# Side-chain swaps in a nanobody against hemerythrin

Our target was hemerythrin from Bilateria: MGKHAIPEPYKWNDSFQVFYDSIDKQHQGLFDGVFAVEKAPGDGGKLAALVKIVGDHFSAEEAMMTAKNYPAFSDHKAKHDEFLGTIKGLSAPVDGKTVDFAKDWLVNHIKEIDFGYKGKL

The starting nanobody, numbered sequentially like the target, was: QVKLEESGGGSVQAGGSLRLSCAASGHTSKYTHMGWFRQVPGKEREGVARILTAINKTWYADSVRDRFTISQDNAKNTVYLQMNSLKLEDTAIYYCTLAYFSGSFRNQDWSVWGQGTQVTVSS

All structures and outcomes here were computed, with each swap judged from a predicted interface and nothing measured.

## Leu52Thr

We began in the nanobody's CDR2, replacing Leu52 with a smaller, polar threonine. The starting design, our first reference, could not be placed reliably on the target, so the leucine had no known partners. The variant ranked lower. Its placement was also uncertain, leaving no contacts to explain the drop.

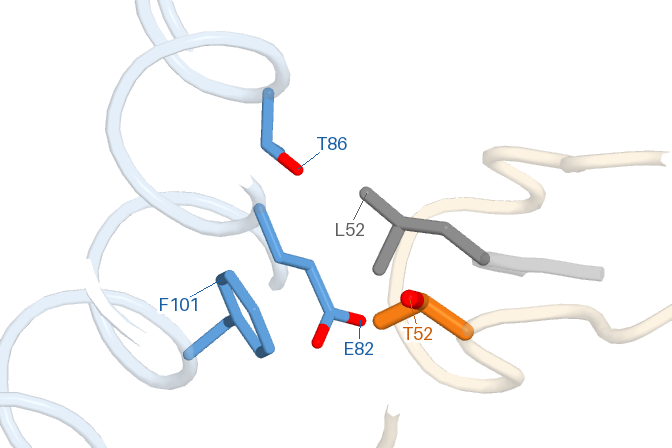
Leu52Thr with target Glu82, Thr86 and Phe101, showing the old side chain in gray, the new one in orange and target residues in blue. Throughout, dashed lines are the polar contacts of just the one model drawn; a bond that most other predictions lack is treated as absent in the text.

## His33Leu, Phe101Trp and Arg106Tyr

Next came His33Leu in CDR1, with Phe101Trp and Arg106Tyr in CDR3, all at positions without established contacts. Predicted binding was weaker. The added hydrophobic surface did not settle the nanobody onto the target, and we could not separate the effects of the swaps.

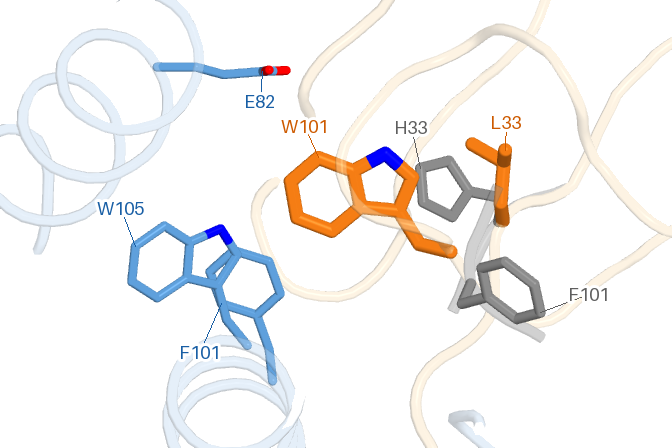
Phe101Trp and His33Leu with target Glu82, Phe101 and Trp105, the old binder overlaid on the new pose.

## Thr32Ser, Ala54Gly and Ser104Asp

This variant touched every binding loop, with Thr32Ser in CDR1, Ala54Gly in CDR2 and Ser104Asp in CDR3. The old residues' partners were unknown. Trimming two side chains and adding a negative charge was predicted to be damaging, and again no dependable binding geometry emerged.

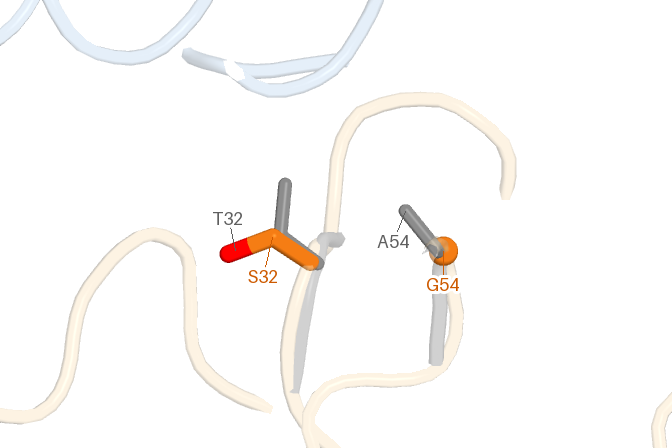
Ala54Gly and Thr32Ser, the old binder overlaid on the new pose, with no target residue near enough to draw.

## Arg50Glu

What about reversing a charge? Arg50 in CDR2, as yet without an identifiable partner, became glutamate. The swap was expected to reduce affinity. With both complexes poorly defined, we could not point to a lost interaction.

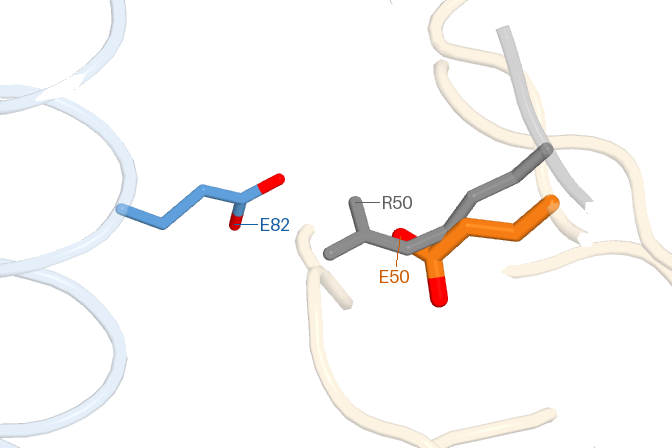
Arg50Glu with target Glu82.

## Arg50Lys, Trp59His and Tyr100Asp

Here Arg50Lys kept the positive charge, while Trp59His in CDR2 and Tyr100Asp in CDR3 replaced large aromatics with smaller, more polar groups. We had no trustworthy contacts for any of them. The modelled interaction got weaker, and the unresolved docking offered no explanation.

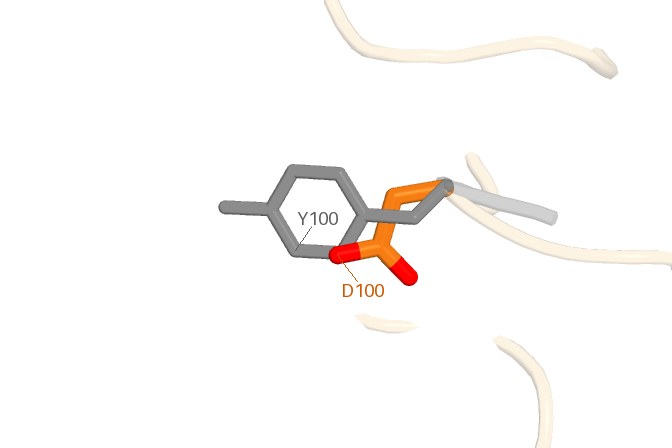
Tyr100Asp, the old binder overlaid on the new pose, with no target residue within drawing range.

## Ala54Gly, Gly103Leu and Asp109Ile

Ala54Gly returned in CDR2, now alongside Gly103Leu and Asp109Ile, which put aliphatic side chains into CDR3. These positions likewise had no assigned partners. The combination ranked lower, with the nanobody's position still in doubt, so the starting design remained the reference.

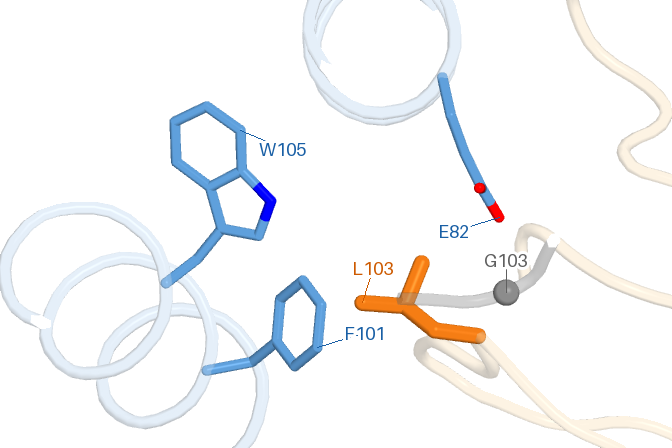
Gly103Leu with target Glu82, Phe101 and Trp105.

## Thr32Tyr

We then came back to CDR1, where Thr32, with no known contacts, gave way to tyrosine. Predicted binding was stronger, and for the first time the complex took on a credible arrangement.

Tyr32 lay against the target's Phe101 and Asp104 and hydrogen-bonded to that aspartate. A large ring probably reached a helical surface that threonine was too short to cover. This variant became the reference.

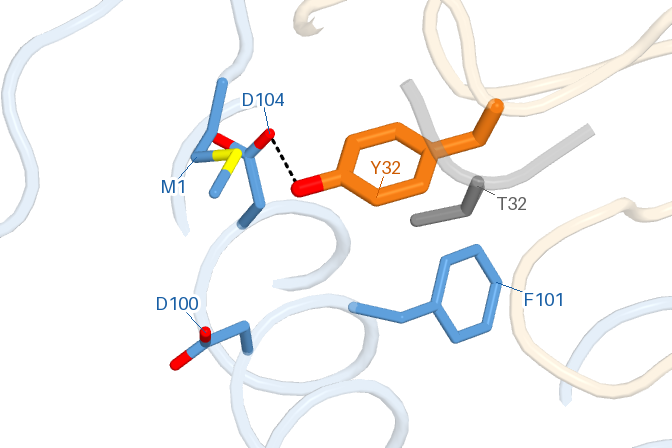
Thr32Tyr with target Met1, Asp100, Phe101 and Asp104.

## Leu52Arg, Ala54Leu and Arg106Ile

Now we had contacts to reason from as Leu52Arg, Ala54Leu and Arg106Ile went in together. In CDR2, Leu52 had rested on target Phe101, and Ala54 had grazed target Lys97, Thr98 and Phe101. In CDR3, Arg106 had formed a salt bridge with target Asp75.

The modelled interaction got much weaker, and the defined pose disappeared. A charge against an aromatic patch, crowding at position 54 or the missing salt bridge could each have contributed.

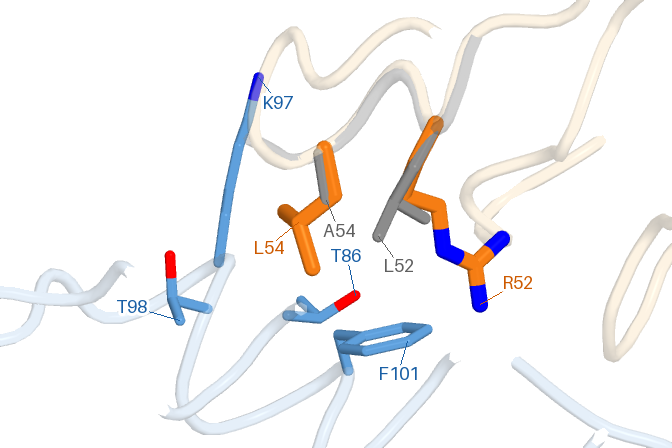
Ala54Leu and Leu52Arg with target Thr86, Lys97, Thr98 and Phe101, overlaid on the reference pose.

## Tyr32Ala, Ala54Gly and Asn56Asp

This variant paired Tyr32Ala in CDR1 with Ala54Gly and Asn56Asp in CDR2. Tyr32 had engaged target Phe101 and Asp104, Ala54 had lightly met the patch around target Thr98, and Asn56 had no consistent partner.

The set was predicted to be severely damaging, and the nanobody no longer docked convincingly. Losing the ring that had first settled the complex was a plausible cause, though the other swaps might have shared the blame.

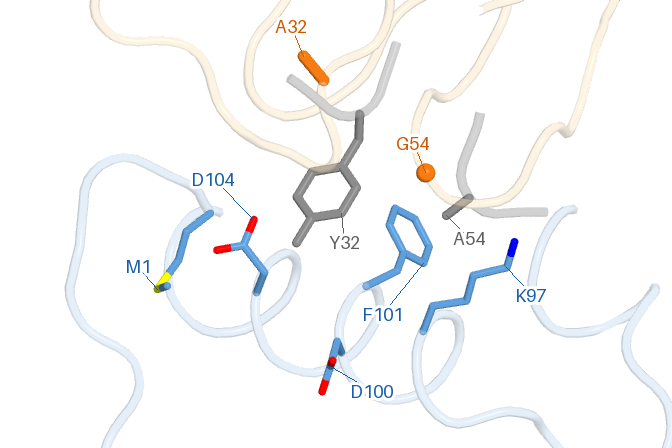
Tyr32Ala and Ala54Gly with target Met1, Lys97, Asp100, Phe101 and Asp104.

## Tyr32Val, Arg50Tyr and Ser102Asp

Tyr32Val put a compact hydrophobe in place of the ring beside target Phe101 and Asp104. With it came Arg50Tyr, at a residue salt-bridged to target Glu82, and Ser102Asp, at a CDR3 residue skimming target Lys79 and Glu82.

This variant ranked far lower and had no reliable placement. Besides lacking the ring at position 32, it had removed a positive charge near target Glu82 and added a negative one, which may have compounded the loss.

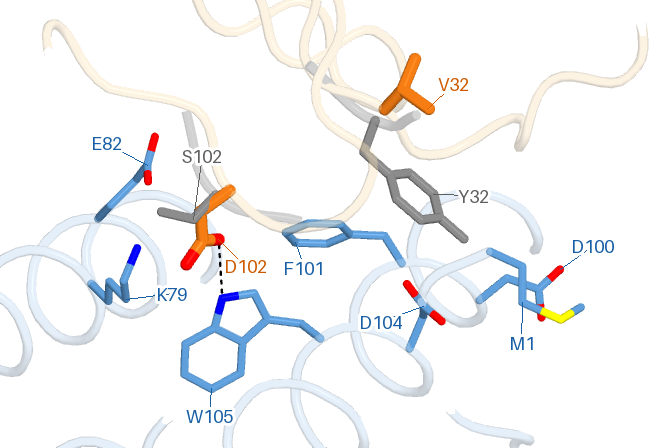
Ser102Asp and Tyr32Val with target residues including Lys79, Glu82, Phe101 and Asp104.

## Ala54Val

Ala54 had made only glancing contact with target Lys97, Thr98 and Phe101, and this time it alone changed, to valine. The swap was expected to enhance affinity greatly.

Val54 sat snugly against the target's Lys97 and Phe101. Its extra methyl groups probably filled space beside the aromatic ring and the hydrocarbon stretch of the lysine. We carried it forward alongside Tyr32.

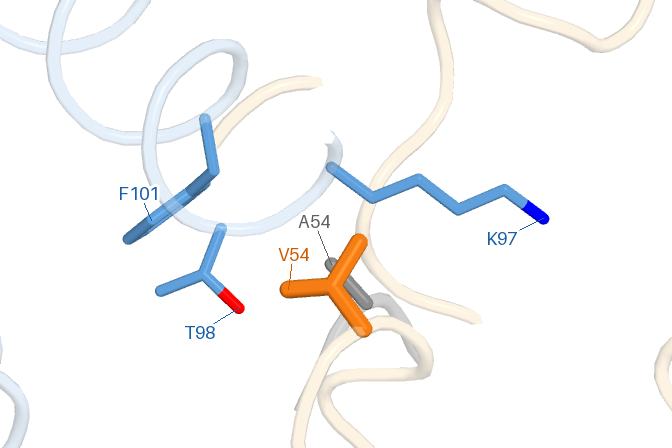
Ala54Val with target Lys97, Thr98 and Phe101.

## Lys30Arg

In CDR1, Lys30 had leaned on the target's Met1. Exchanging it for arginine, with the same charge, was predicted to be advantageous.

Arg30 touched target Met1, Gly2, Ile6 and Asp104, hydrogen-bonded to the backbone of target His4, and formed a salt bridge with Asp104. Its broad guanidinium group seemed able to link the target's N-terminal loop and the neighbouring helix. The swap joined the reference.

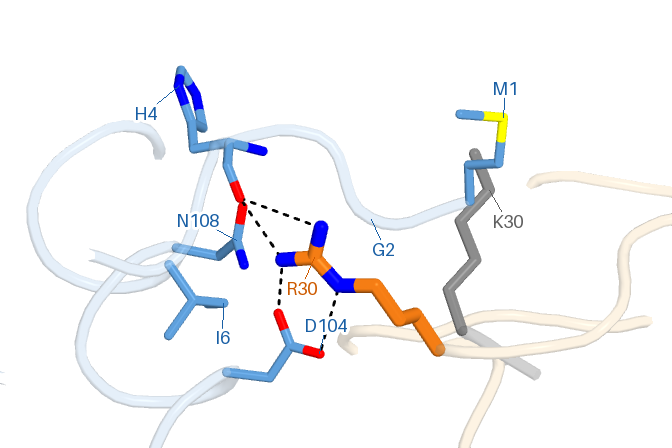
Lys30Arg with target Met1, Gly2, His4, Ile6, Asp104 and Asn108.

## His33Tyr

Further along CDR1, His33 had only brushed target Glu82 and Phe101. With tyrosine there, the modelled interaction got stronger.

Tyr33 hydrogen-bonded to Glu82 and pressed against the target's Phe101, while the nanobody's Ser102 gained a hydrogen bond to target Lys79. The longer side chain apparently suited a spot where an acid and an aromatic ring lay close together. We kept this swap too.

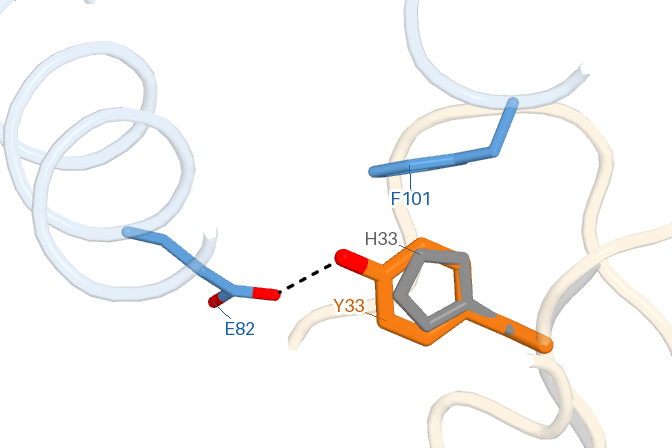
His33Tyr with target Glu82 and Phe101.

## Val54Gln

In the current reference, Val54 nestled among target Lys97, Thr98 and Phe101. We turned to a variant with glutamine, a longer and polar side chain. Predicted binding was much weaker.

Gln54 retained only the contact with Lys97. Over in CDR1, Arg30 lost its hold on target His4, Ile6 and Asp104. A poor fit at this compact, largely nonpolar site may have shifted the whole nanobody, and valine stayed.

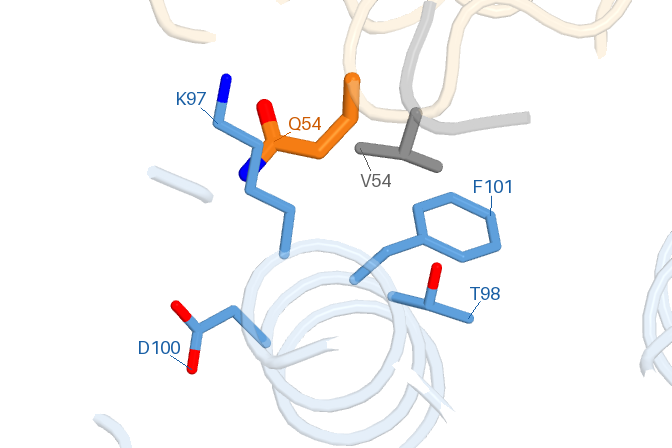
Val54Gln with target Lys97, Thr98, Asp100 and Phe101.

## Ile55Val, Ser102Gln and Ser111Val

Ile55Val in CDR2 arrived with Ser102Gln and Ser111Val in CDR3. Ile55 had lain against target Thr86, Ser102 had hydrogen-bonded to target Lys79, and Ser111 had no persistent target contact. The variant ranked higher and became the reference.

Val55 only grazed target Thr86, Leu90 and Thr98. Gln102 rested along Lys79 in place of the hydrogen bond, Val111 had no steady partner, and the nanobody's Asp109 lost a salt bridge to Lys79. These contacts did not readily explain the gain, and no single swap could claim it.

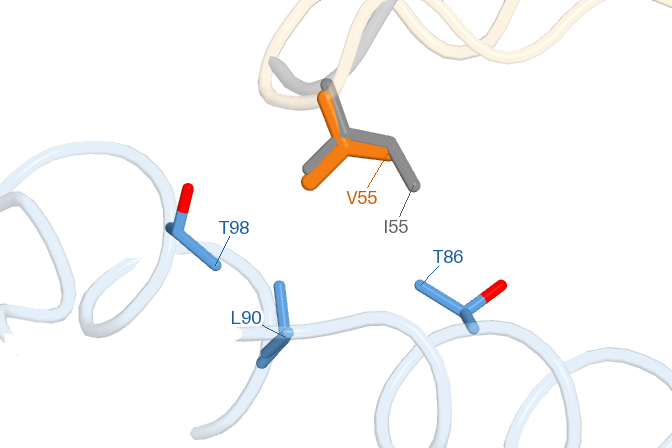
Ile55Val with target Thr86, Leu90 and Thr98.

## Tyr32Phe

What did the hydroxyl of Tyr32 contribute? The residue now covered target Asp100, Phe101 and Asp104, with hydrogen bonds to the Asp100 backbone and to Asp104. Changing it to phenylalanine was predicted to be tolerated, leaving the ranking about level.

Phe32 covered the same residues without the hydrogen bonds. That suggested the ring did most of the work, consistent with the poor showing of variants with small residues here. The reference kept tyrosine.

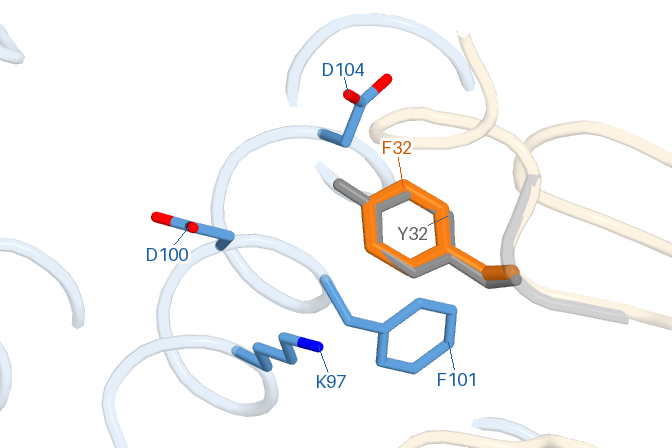
Tyr32Phe with target Lys97, Asp100, Phe101 and Asp104.

## Leu52Tyr

Back in CDR2, Leu52 sat against target Thr86 and Phe101, and it too was exchanged for an aromatic residue, tyrosine. This was expected to reduce affinity sharply.

The complex lost its well-defined geometry. Since the threonine and arginine variants had also fared poorly, the site probably needed both leucine's moderate size and its nonpolar character. Leucine remained.

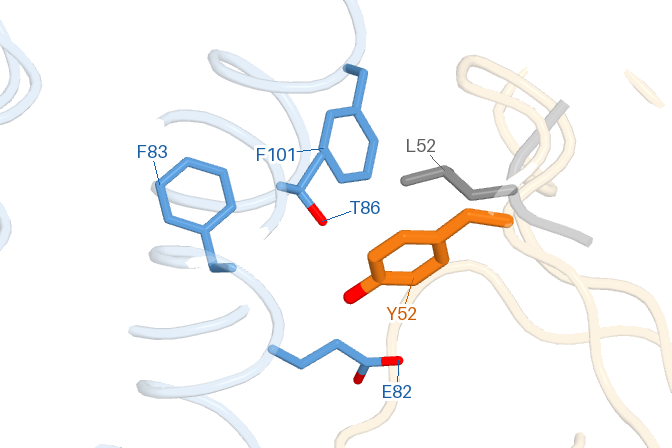
Leu52Tyr with target Glu82, Phe83, Thr86 and Phe101.

## Arg30Lys

Arg30 in CDR1 still hydrogen-bonded to the target's His4 backbone and paired with target Asp104. When it reverted to lysine, predicted binding was essentially unchanged.

Lys30 simply leaned on target Met1 again. The contacts did not explain why arginine had helped earlier yet was dispensable now; perhaps the intervening swaps had made the interface less reliant on it. Arginine stayed in the reference.

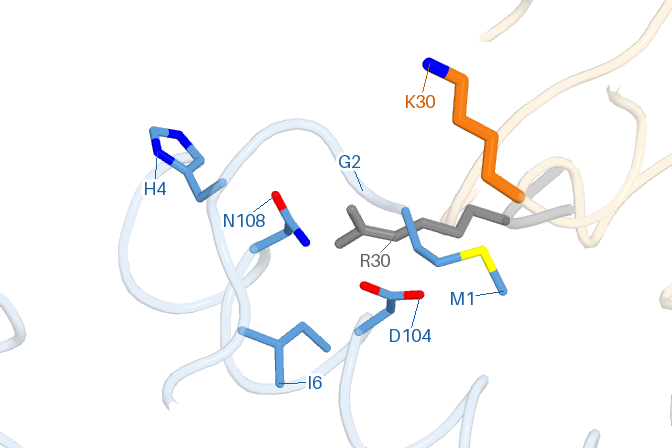
Arg30Lys with target Met1, Gly2, His4, Ile6, Asp104 and Asn108.

## What this target wants from a binder

The best design carried Lys30Arg, Thr32Tyr, His33Tyr, Ala54Val, Ile55Val, Ser102Gln and Ser111Val. It ranked far higher than the start and had a confidently predicted interface.

Its sequence was: QVKLEESGGGSVQAGGSLRLSCAASGHTSRYYYMGWFRQVPGKEREGVARILTVVNKTWYADSVRDRFTISQDNAKNTVYLQMNSLKLEDTAIYYCTLAYFQGSFRNQDWVVWGQGTQVTVSS

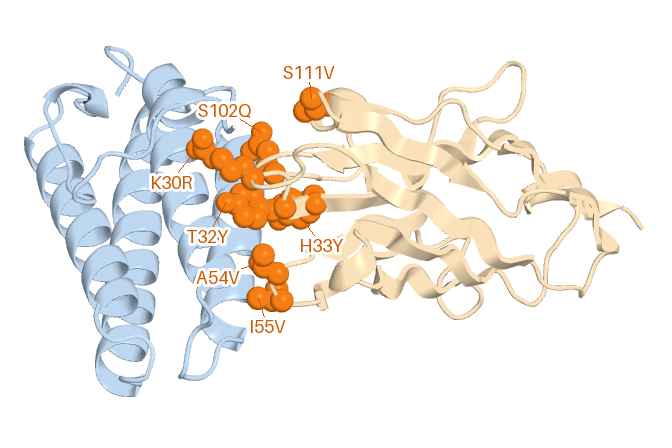
The final complex, with the target in pale blue, the binder in pale orange and side chains that differ from the start as orange spheres.

Above all, the predictions favored close packing around the target's Phe101. That meant an aromatic ring at nanobody position 32, with the hydroxyl optional, leucine at 52 beside target Thr86, and a compact hydrophobe, valine, at 54 against target Lys97 and Thr98.

Around that core, they favored partners for the target's acids. Tyr33 hydrogen-bonded to target Glu82, and Arg50 formed a salt bridge with it. Arg30 paired with target Asp104, although lysine eventually did about as well.

The remaining contacts were never tested singly. Nanobody Trp59 lay against target Glu82, Tyr100 against Lys3, and Gln102 against Lys79, while the nanobody's own Phe101 met target Trp105, Asn108, His109 and Glu112. Nanobody Arg106 ended up near the like-charged target Lys79, a possible liability.

The predictions argued against small residues at position 32, against threonine or tyrosine at 52, against a long polar side chain at 54, and against an acid at 50. On the whole, they favored side chains sized to their patch of the target over simply adding bulk or hydrogen bonds.